Substitutions in a minibinder against a putative pre-16S rRNA nuclease

The target, a putative pre-16S rRNA nuclease from an Anaerolineaceae bacterium, has the sequence: MTDIKATGRKFLGVDHGDKRIGLALSDDTLRFARPLRIIEHVSREDDAKRVIDIAHIEACTDILVGVPYDSDGNVGPRARKVLRFVEMLKSLTTLQVDVWDESGSTMAFKNLSLQMGQSAKQRRKPSDDRVAALILQDYLDNHYLAKDKND

The starting design is a 77-residue minibinder: SKEKLKKQLKIMLDTAKYLEKVEPDLADDMYLGIYFFKSFVNKGLYQKAMDFFEFRMDFIHEQYPEALKRKKEKGLN

In silico complex, binder last:
């Protein structure tokens, strides 16, 4: 039986894109993720500093960054760019920084968009914070749960 | 119960449709919530789905009054 002593951990989930950075937060029990906000990309270093500042403001202990590995599981150009951002984070903070494969969350977001009935115009609306929440929720479901079986 | 889960899902869907008209950003957030809720139900995690419903509805109810207040400050009805 894994104890639910959440131990004061709080995660900031990150979807780092070319134009925007999506952010999400875990709840106090590490059971649920929610969107937090979207910020604009500036530079690798500025992005990392602002993400760390937000993590501190939100009292996060951990930063989780989604990594877009290619379909073969390899580190392609997009994944390399994100991993450089991860290394920048690690160089600037003592917070725990981890990565998570976002491939499943990309498909989940596609399905979510179709279920919402979004038009082509609405697809231009930024969704990066929702993607970050999908990434973080997947991570929490795989790593930080008391038994969530049907009671 | 499965009946409670169906009622909770309907509440979330009705709330999202209403929010599309008055606060689209919160509507998008609610549709994400509906996705998570359905995912928990499909996995048989019924108590987690019910707990998630309470968590999400509390969050939306806290956020909606703030959004309405901002609309009044900008002179919007």
């Amino acid at each position: 039986m894994t104890d639910i002593k959440a131990t004061g951990r709080k995660f900031l989930g990150v979807d780092h894109g070319d134009k925007r950075i999506g952010l999400a937060l875990s709840d106090d029990t590490l059971r649920f993720a929610r969107p937090l906000r979207i910020i604009e990309h500036v530079s690798r270093e500025d992005d990392a500093k602002r993400v760390i500042d937000i993590a501190h403001i939100e009292a996060c202990t951990d930063i989780l960054v989604g990594v877009p590995y290619d379909s073969d599981g390899n580190v392609g150009p997009r994944a390399r760019k994100v991993l450089r951002f991860v290394e920048m984070l690690k160089s600037l903070t003592t917070l725990q920084v981890d990565v998570w494969d976002e491939s499943g969350s990309t498909m989940a977001f596609k399905n979510l968009s179709l279920q919402m009935g979004q038009s082509a115009k609405q697809r231009r609306k930024p969704s990066d914070d929702r993607v970050a929440a999908l990434i973080l929720q997947d991570y929490l479901d795989n790593h930080y749960l008391a038994k969530d079986k049907n009671d | 119960s499965k009946e409670k889960l169906k009622k909770q899902l309907k509440i979330m869907l009705d709330t999202a449709k209403y929010l599309e008209k008055v606060e689209p950003d919160l509507a998008d957030d609610m549709y994400l919530g509906i996705y998570f809720f359905k995912s928990f139900v499909n996995k048989g995690l019924y108590q987690k789905a019910m707990d998630f419903f309470e968590f999400r509805m509390d969050f939306i109810h806290e956020q909606y009054p703030e959004a309405l207040k901002r609309k009044k400050e900008k002179g919007l009805n």

The site spans a loop and strand of the target (D27, R31, F32, R34, P35) and a helical surface (A108, L112, M116, R130, L134, Q137, D141). The binder's second helix lies mainly along the helical surface, and its third faces the loop and strand. All structures and binding outcomes here come from computational prediction, not measurement. Each trial is compared with the parent, the best design so far.

Trial 1 combines D to F at position 28, G to E at position 44 and F to Y at position 55, and ranks far worse. In the parent, D28 forms salt bridges with target K125 and R130, the loop residue G44 grazes target N150, and F55 rests on target D27 and F32. The variant cannot be placed reliably on the target, so no single substitution can be blamed.

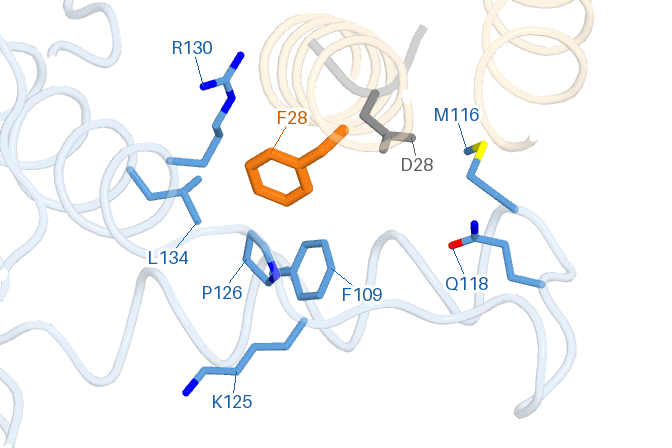
D to F at binder position 28 near target M116, K125 and R130, with the old side chain gray, the new one orange and target residues blue. Throughout, dashed lines are the polar contacts of just the one model drawn; only those that persist from model to model count as bonds in the text.

Trial 2 makes Y to Q at position 35, Q to E at position 47 and F to W at position 59, giving a poorer predicted binder. The parent's Y35 covers target A108, L112 and L134, Q47 brushes N150, and F59 lies against R34. Glutamine may suit that nonpolar patch poorly, but the variant's pose is too uncertain to confirm this.

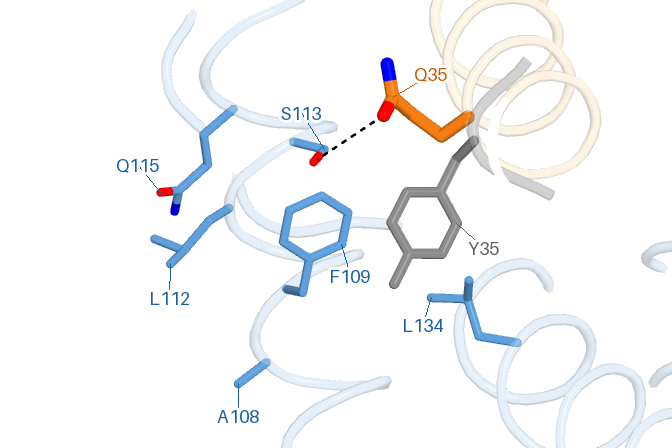
Y to Q at binder position 35, with target A108, L112 and L134.

In trial 3, F to W at position 55 is predicted to boost binding. This third-helix residue keeps its contacts with target D27 and F32 and now also reaches R34. The larger indole probably covers more of the loop and strand, and its flat face is a good partner for arginine. The variant becomes the parent.

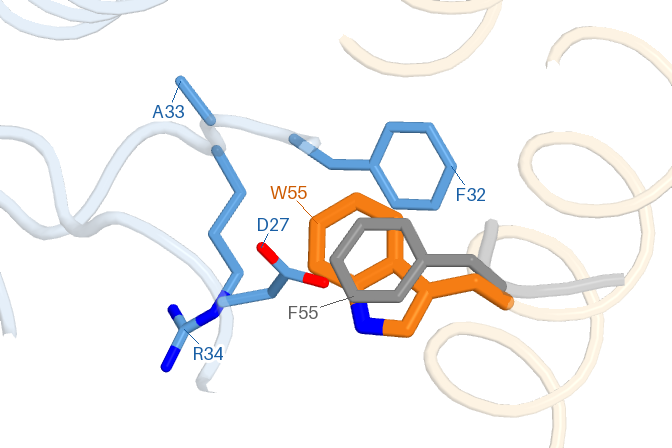
F to W at binder position 55, with target D27, F32, A33 and R34.

Trial 4, F to Y at position 40 in the second helix, ranks far worse. F40 sits against target F32 and Q137. Tyrosine forms hydrogen bonds with Q137 and D141 but leaves F32, while binder D28 and K48 lose salt bridges with target R123 and D148. The new polar contacts apparently do not make up for the lost aromatic packing and these wider changes.

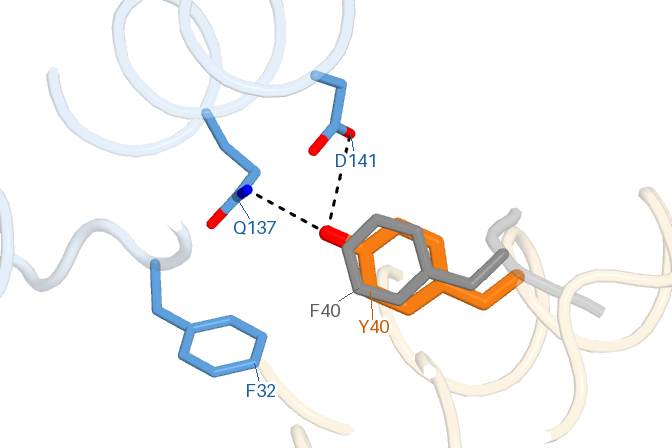
F to Y at binder position 40, with target F32, Q137 and D141.

With D to N at position 25, trial 5 ranks about level with the parent. The salt bridge from D25 to target K125 dwindles to a slight touch, and binder D28 loses its pairing with R123. These charge pairs seem to contribute little, so the parent is retained.

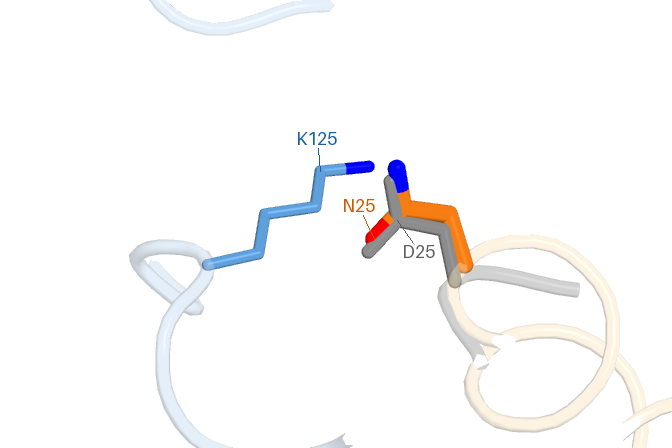
D to N at binder position 25, with target K125.

Trial 6, S to M at position 1, leaves predicted binding essentially unchanged. Neither residue makes lasting contact with the target from the binder's N terminus.

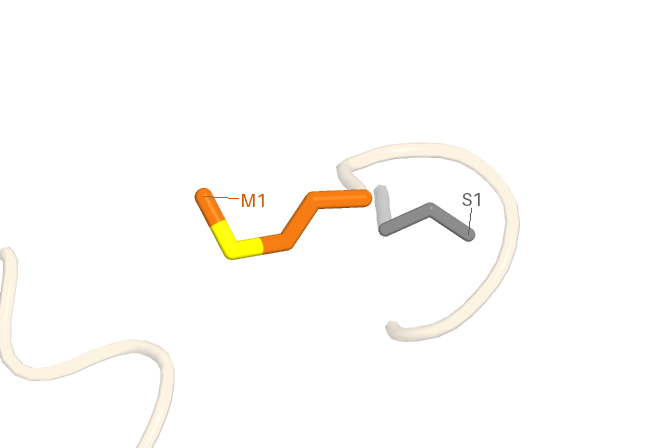
S to M at binder position 1, with no target residue near enough to draw.

Trial 7 combines D to A at position 25, Y to R at position 31 and K to E at position 48, and ranks much the same. A25 gives up the salt bridge to target K125 and forms a backbone hydrogen bond with R130. Position 31 leaves target M116 and puts a positive charge near R124. At position 48, salt bridges to target D141 and D148 disappear, and glutamate only skims R31, F32 and L145. New salt bridges from binder D28 and D29 to target R124 and R130 may offset these losses.

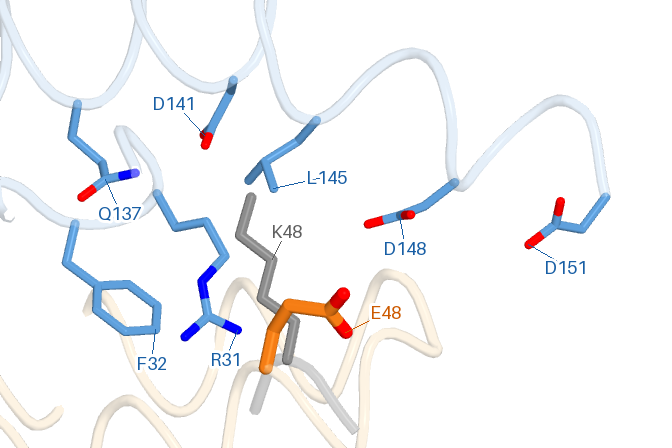
K to E at binder position 48, with target R31, F32, D141, L145 and D148.

Trial 8 tests Y to R at position 31 alone and is a comparable predicted binder. The contact with target M116 is again lost, and the arginine lies near the like-charged R123, which gains a salt bridge with binder E20. The tyrosine therefore appears dispensable, although replacing it brings no benefit.

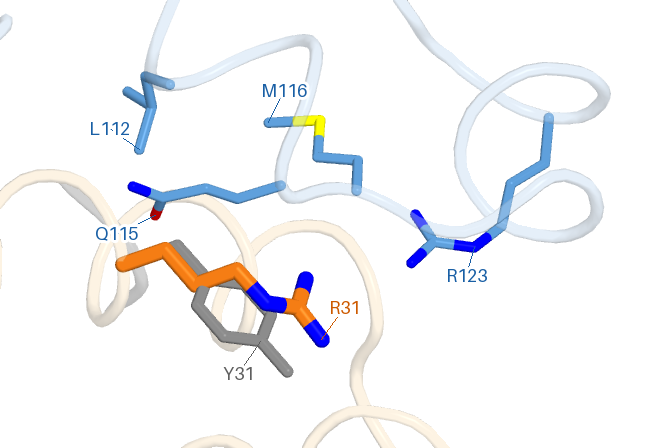
Y to R at binder position 31, with target M116 and R123.

In trial 9, D to Q at position 28 makes little difference to predicted binding. D28 touches target M116 and R130 and pairs with R123. Glutamine stays against R130 and hydrogen bonds to Q118 instead, suggesting that a neutral polar group can stand in for the charge.

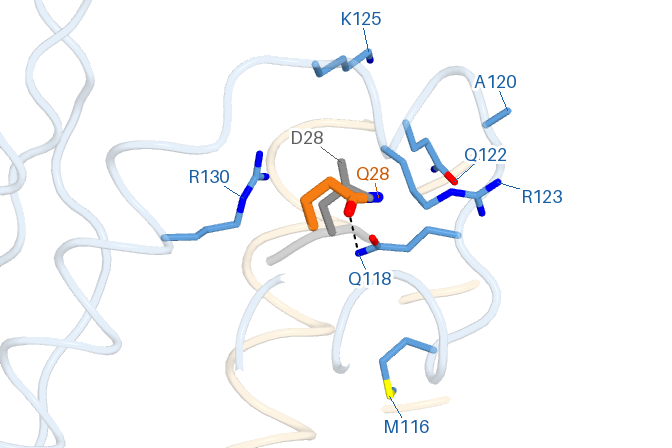
D to Q at binder position 28, with target M116, Q118, R123 and R130.

Trial 10 brings together F to V at position 40, K to N at position 48 and F to Y at position 59, and is a much poorer predicted binder. In the parent, F40 and K48 both touch target F32, and F59 meets R34. Shortening two side chains around F32 could leave it poorly covered, but no dependable pose emerges and the effects cannot be separated.

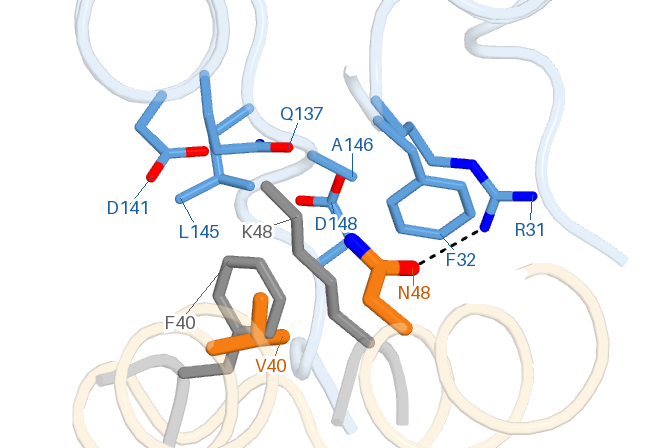
K to N at binder position 48 and F to V at position 40, with target F32, Q137, D141 and D148.

Trial 11, Y to V at position 35, is predicted to diminish binding greatly. Valine keeps target L112 and picks up F109 but loses A108 and L134. The binder shifts, and its L32 comes away from target L112. The short, branched side chain probably cannot span the patch that tyrosine covers, and it is also less favorable in a helix.

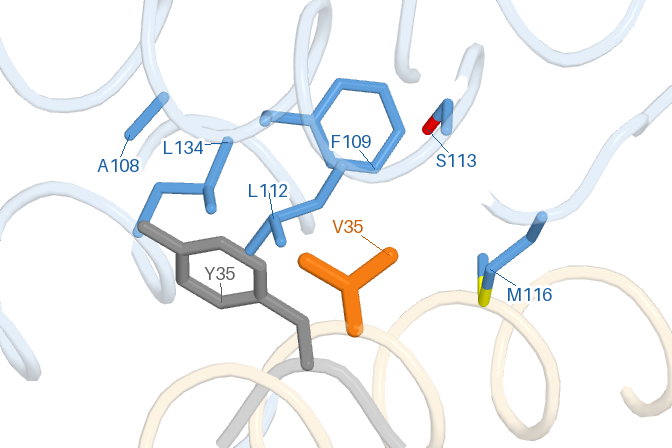
Y to V at binder position 35, with target A108, F109, L112 and L134.

In trial 12, L to E at position 32 ranks worse. L32, on the second helix, nestles among target P35, L112, R130 and L134. Glutamate loses P35 and remains beside the others, without forming a salt bridge to R130. The likely cost is a charge placed in largely nonpolar surroundings.

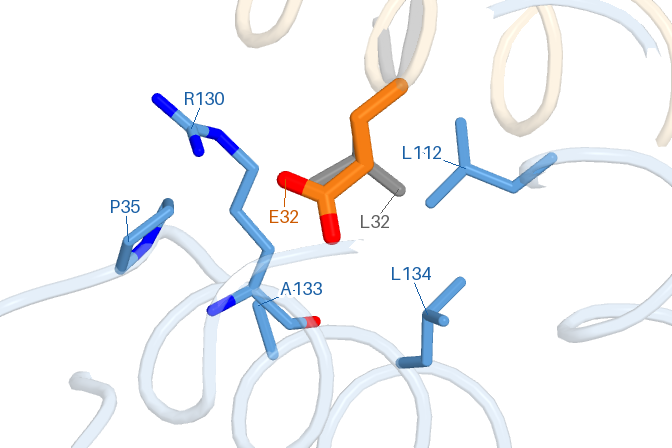
L to E at binder position 32, with target P35, L112, R130 and L134.

Trial 13, D to V at position 51, yields a far poorer predicted binder. From the third helix, D51 lies against target R31 and F32 and forms a salt bridge with R31. Valine retains only F32. This charge pair appears to matter much more than those at positions 25 and 28, though valine may also strain the helix.

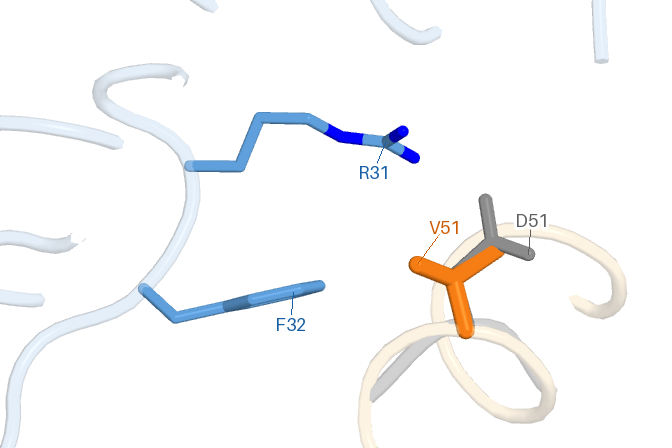
D to V at binder position 51, with target R31 and F32.

Trial 14, Y to W at position 35, ranks worse. Tryptophan meets the same target residues as tyrosine, A108, L112 and L134, so the contacts do not explain the decline. Together with the valine result, it suggests that the patch suits tyrosine's particular size and shape.

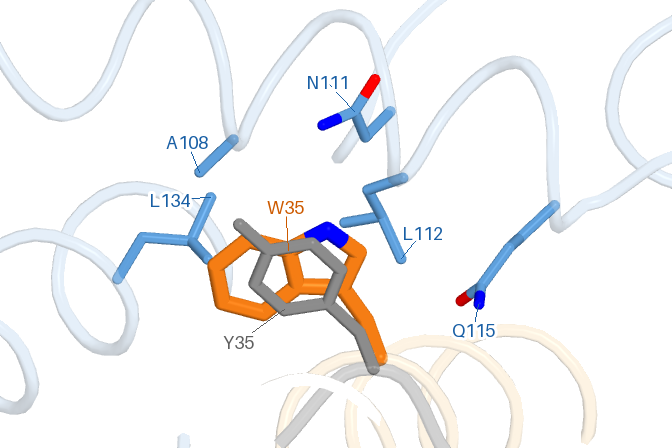
Y to W at binder position 35, with target A108, L112 and L134.

Trial 15 makes P to Y at position 24, F to S at position 36 and K to N at position 48, and is predicted to diminish binding sharply. In the parent, P24 is only marginally in contact with target R123, F36 rests against L134 and Q137, and K48 pairs with D141 and D148. Removing the F36 ring is a plausible cause, especially since trial 7 tolerates losing the lysine, but the pose is unreliable and no substitution is isolated.

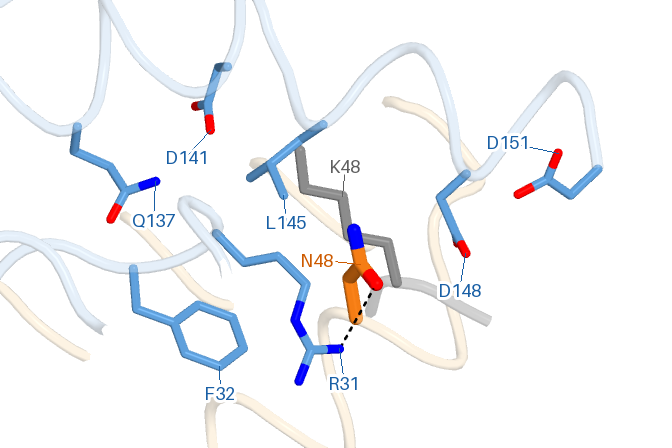
K to N at binder position 48, with target F32, D141 and D148.

In trial 16, D to Y at position 28 produces a poorer predicted binder. Tyrosine keeps target M116 and R130 and adds L112, but forfeits the salt bridge with R123. Because glutamine is tolerated here, lost charge alone is an unlikely explanation. A bulky ring may fit this basic region poorly, which would also be consistent with F28 in trial 1.

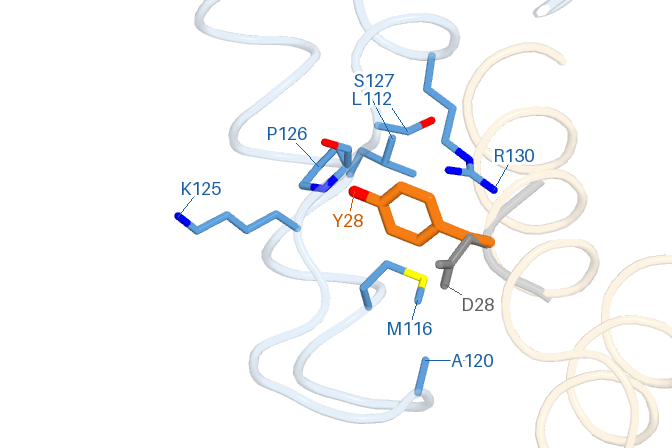
D to Y at binder position 28, with target L112, M116, K125 and R130.

Trial 17 combines R to Y at position 56, Q to E at position 63 and L to Q at position 68, all in the third helix, and ranks far better. None of the original residues holds a steady contact with the target, nor do E63 and Q68. Y56, however, settles against target R34 and P35, and binder F59 gains contact with P35. Aromatic rings stack well on arginine and proline, so Y56 is the likeliest contributor, but it is not tested alone. All three substitutions are carried forward.

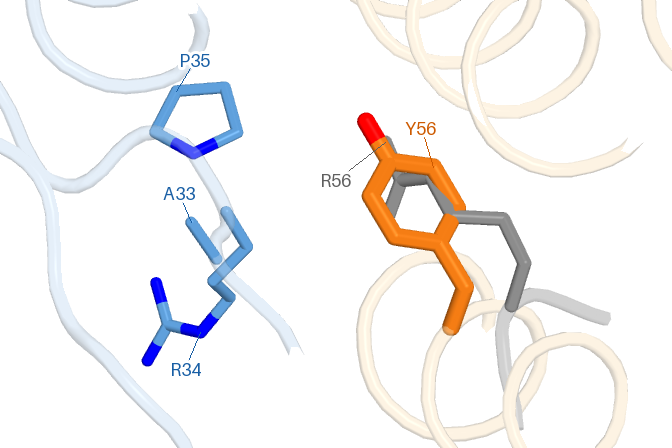
R to Y at binder position 56, with target A33, R34 and P35.

Trial 18, K to Y at position 48, ranks about the same as this new parent. Tyrosine keeps target R31 and F32 and reaches L145, as does binder L45, while the D148 contact and the salt bridge with D141 are lost. Nonpolar contact seems to substitute for the charge pair without net gain, and K48 stays.

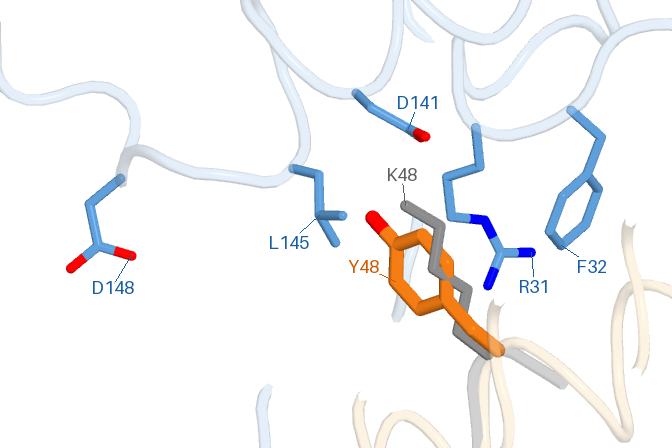
K to Y at binder position 48, with target R31, F32, D141, L145 and D148.

The best design overall comes from trial 17 and carries W55, Y56, E63 and Q68. It is a far better predicted binder than the starting design, with a confidently modelled interface and this sequence: SKEKLKKQLKIMLDTAKYLEKVEPDLADDMYLGIYFFKSFVNKGLYQKAMDFFEWYMDFIHEEYPEAQKRKKEKGLN

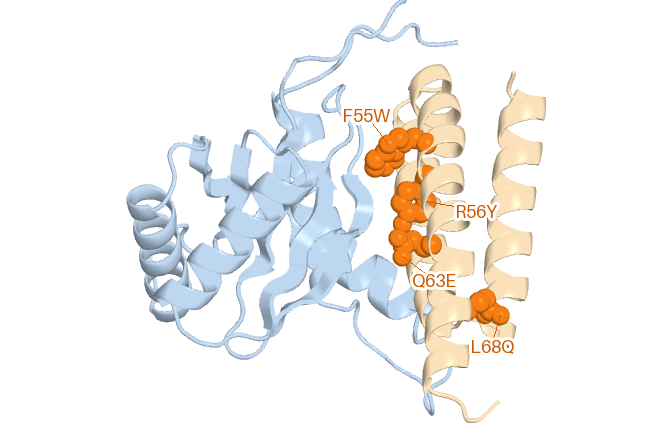
The final complex, with the target pale blue, the binder pale orange and side chains that differ from the start as orange spheres.

The predictions favor a binder that covers the target's loop and strand with aromatic side chains: tryptophan at position 55 across D27, F32, A33 and R34, and, with less direct evidence, Y56 and F59 against R34 and P35. Target F32 is met by binder F40 and F52, and the neighboring R31 by aspartate at position 51. On the helical surface, the predictions favor leucine at position 32 and tyrosine at position 35, with F36 retained beside target L134. Positions 25, 31 and 48 accept some quite different side chains, and position 28 does best with a modest polar one, aspartate or glutamine. The substitutions to avoid are tyrosine at position 28 or 40, glutamate at 32, valine or tryptophan at 35, and valine at 51.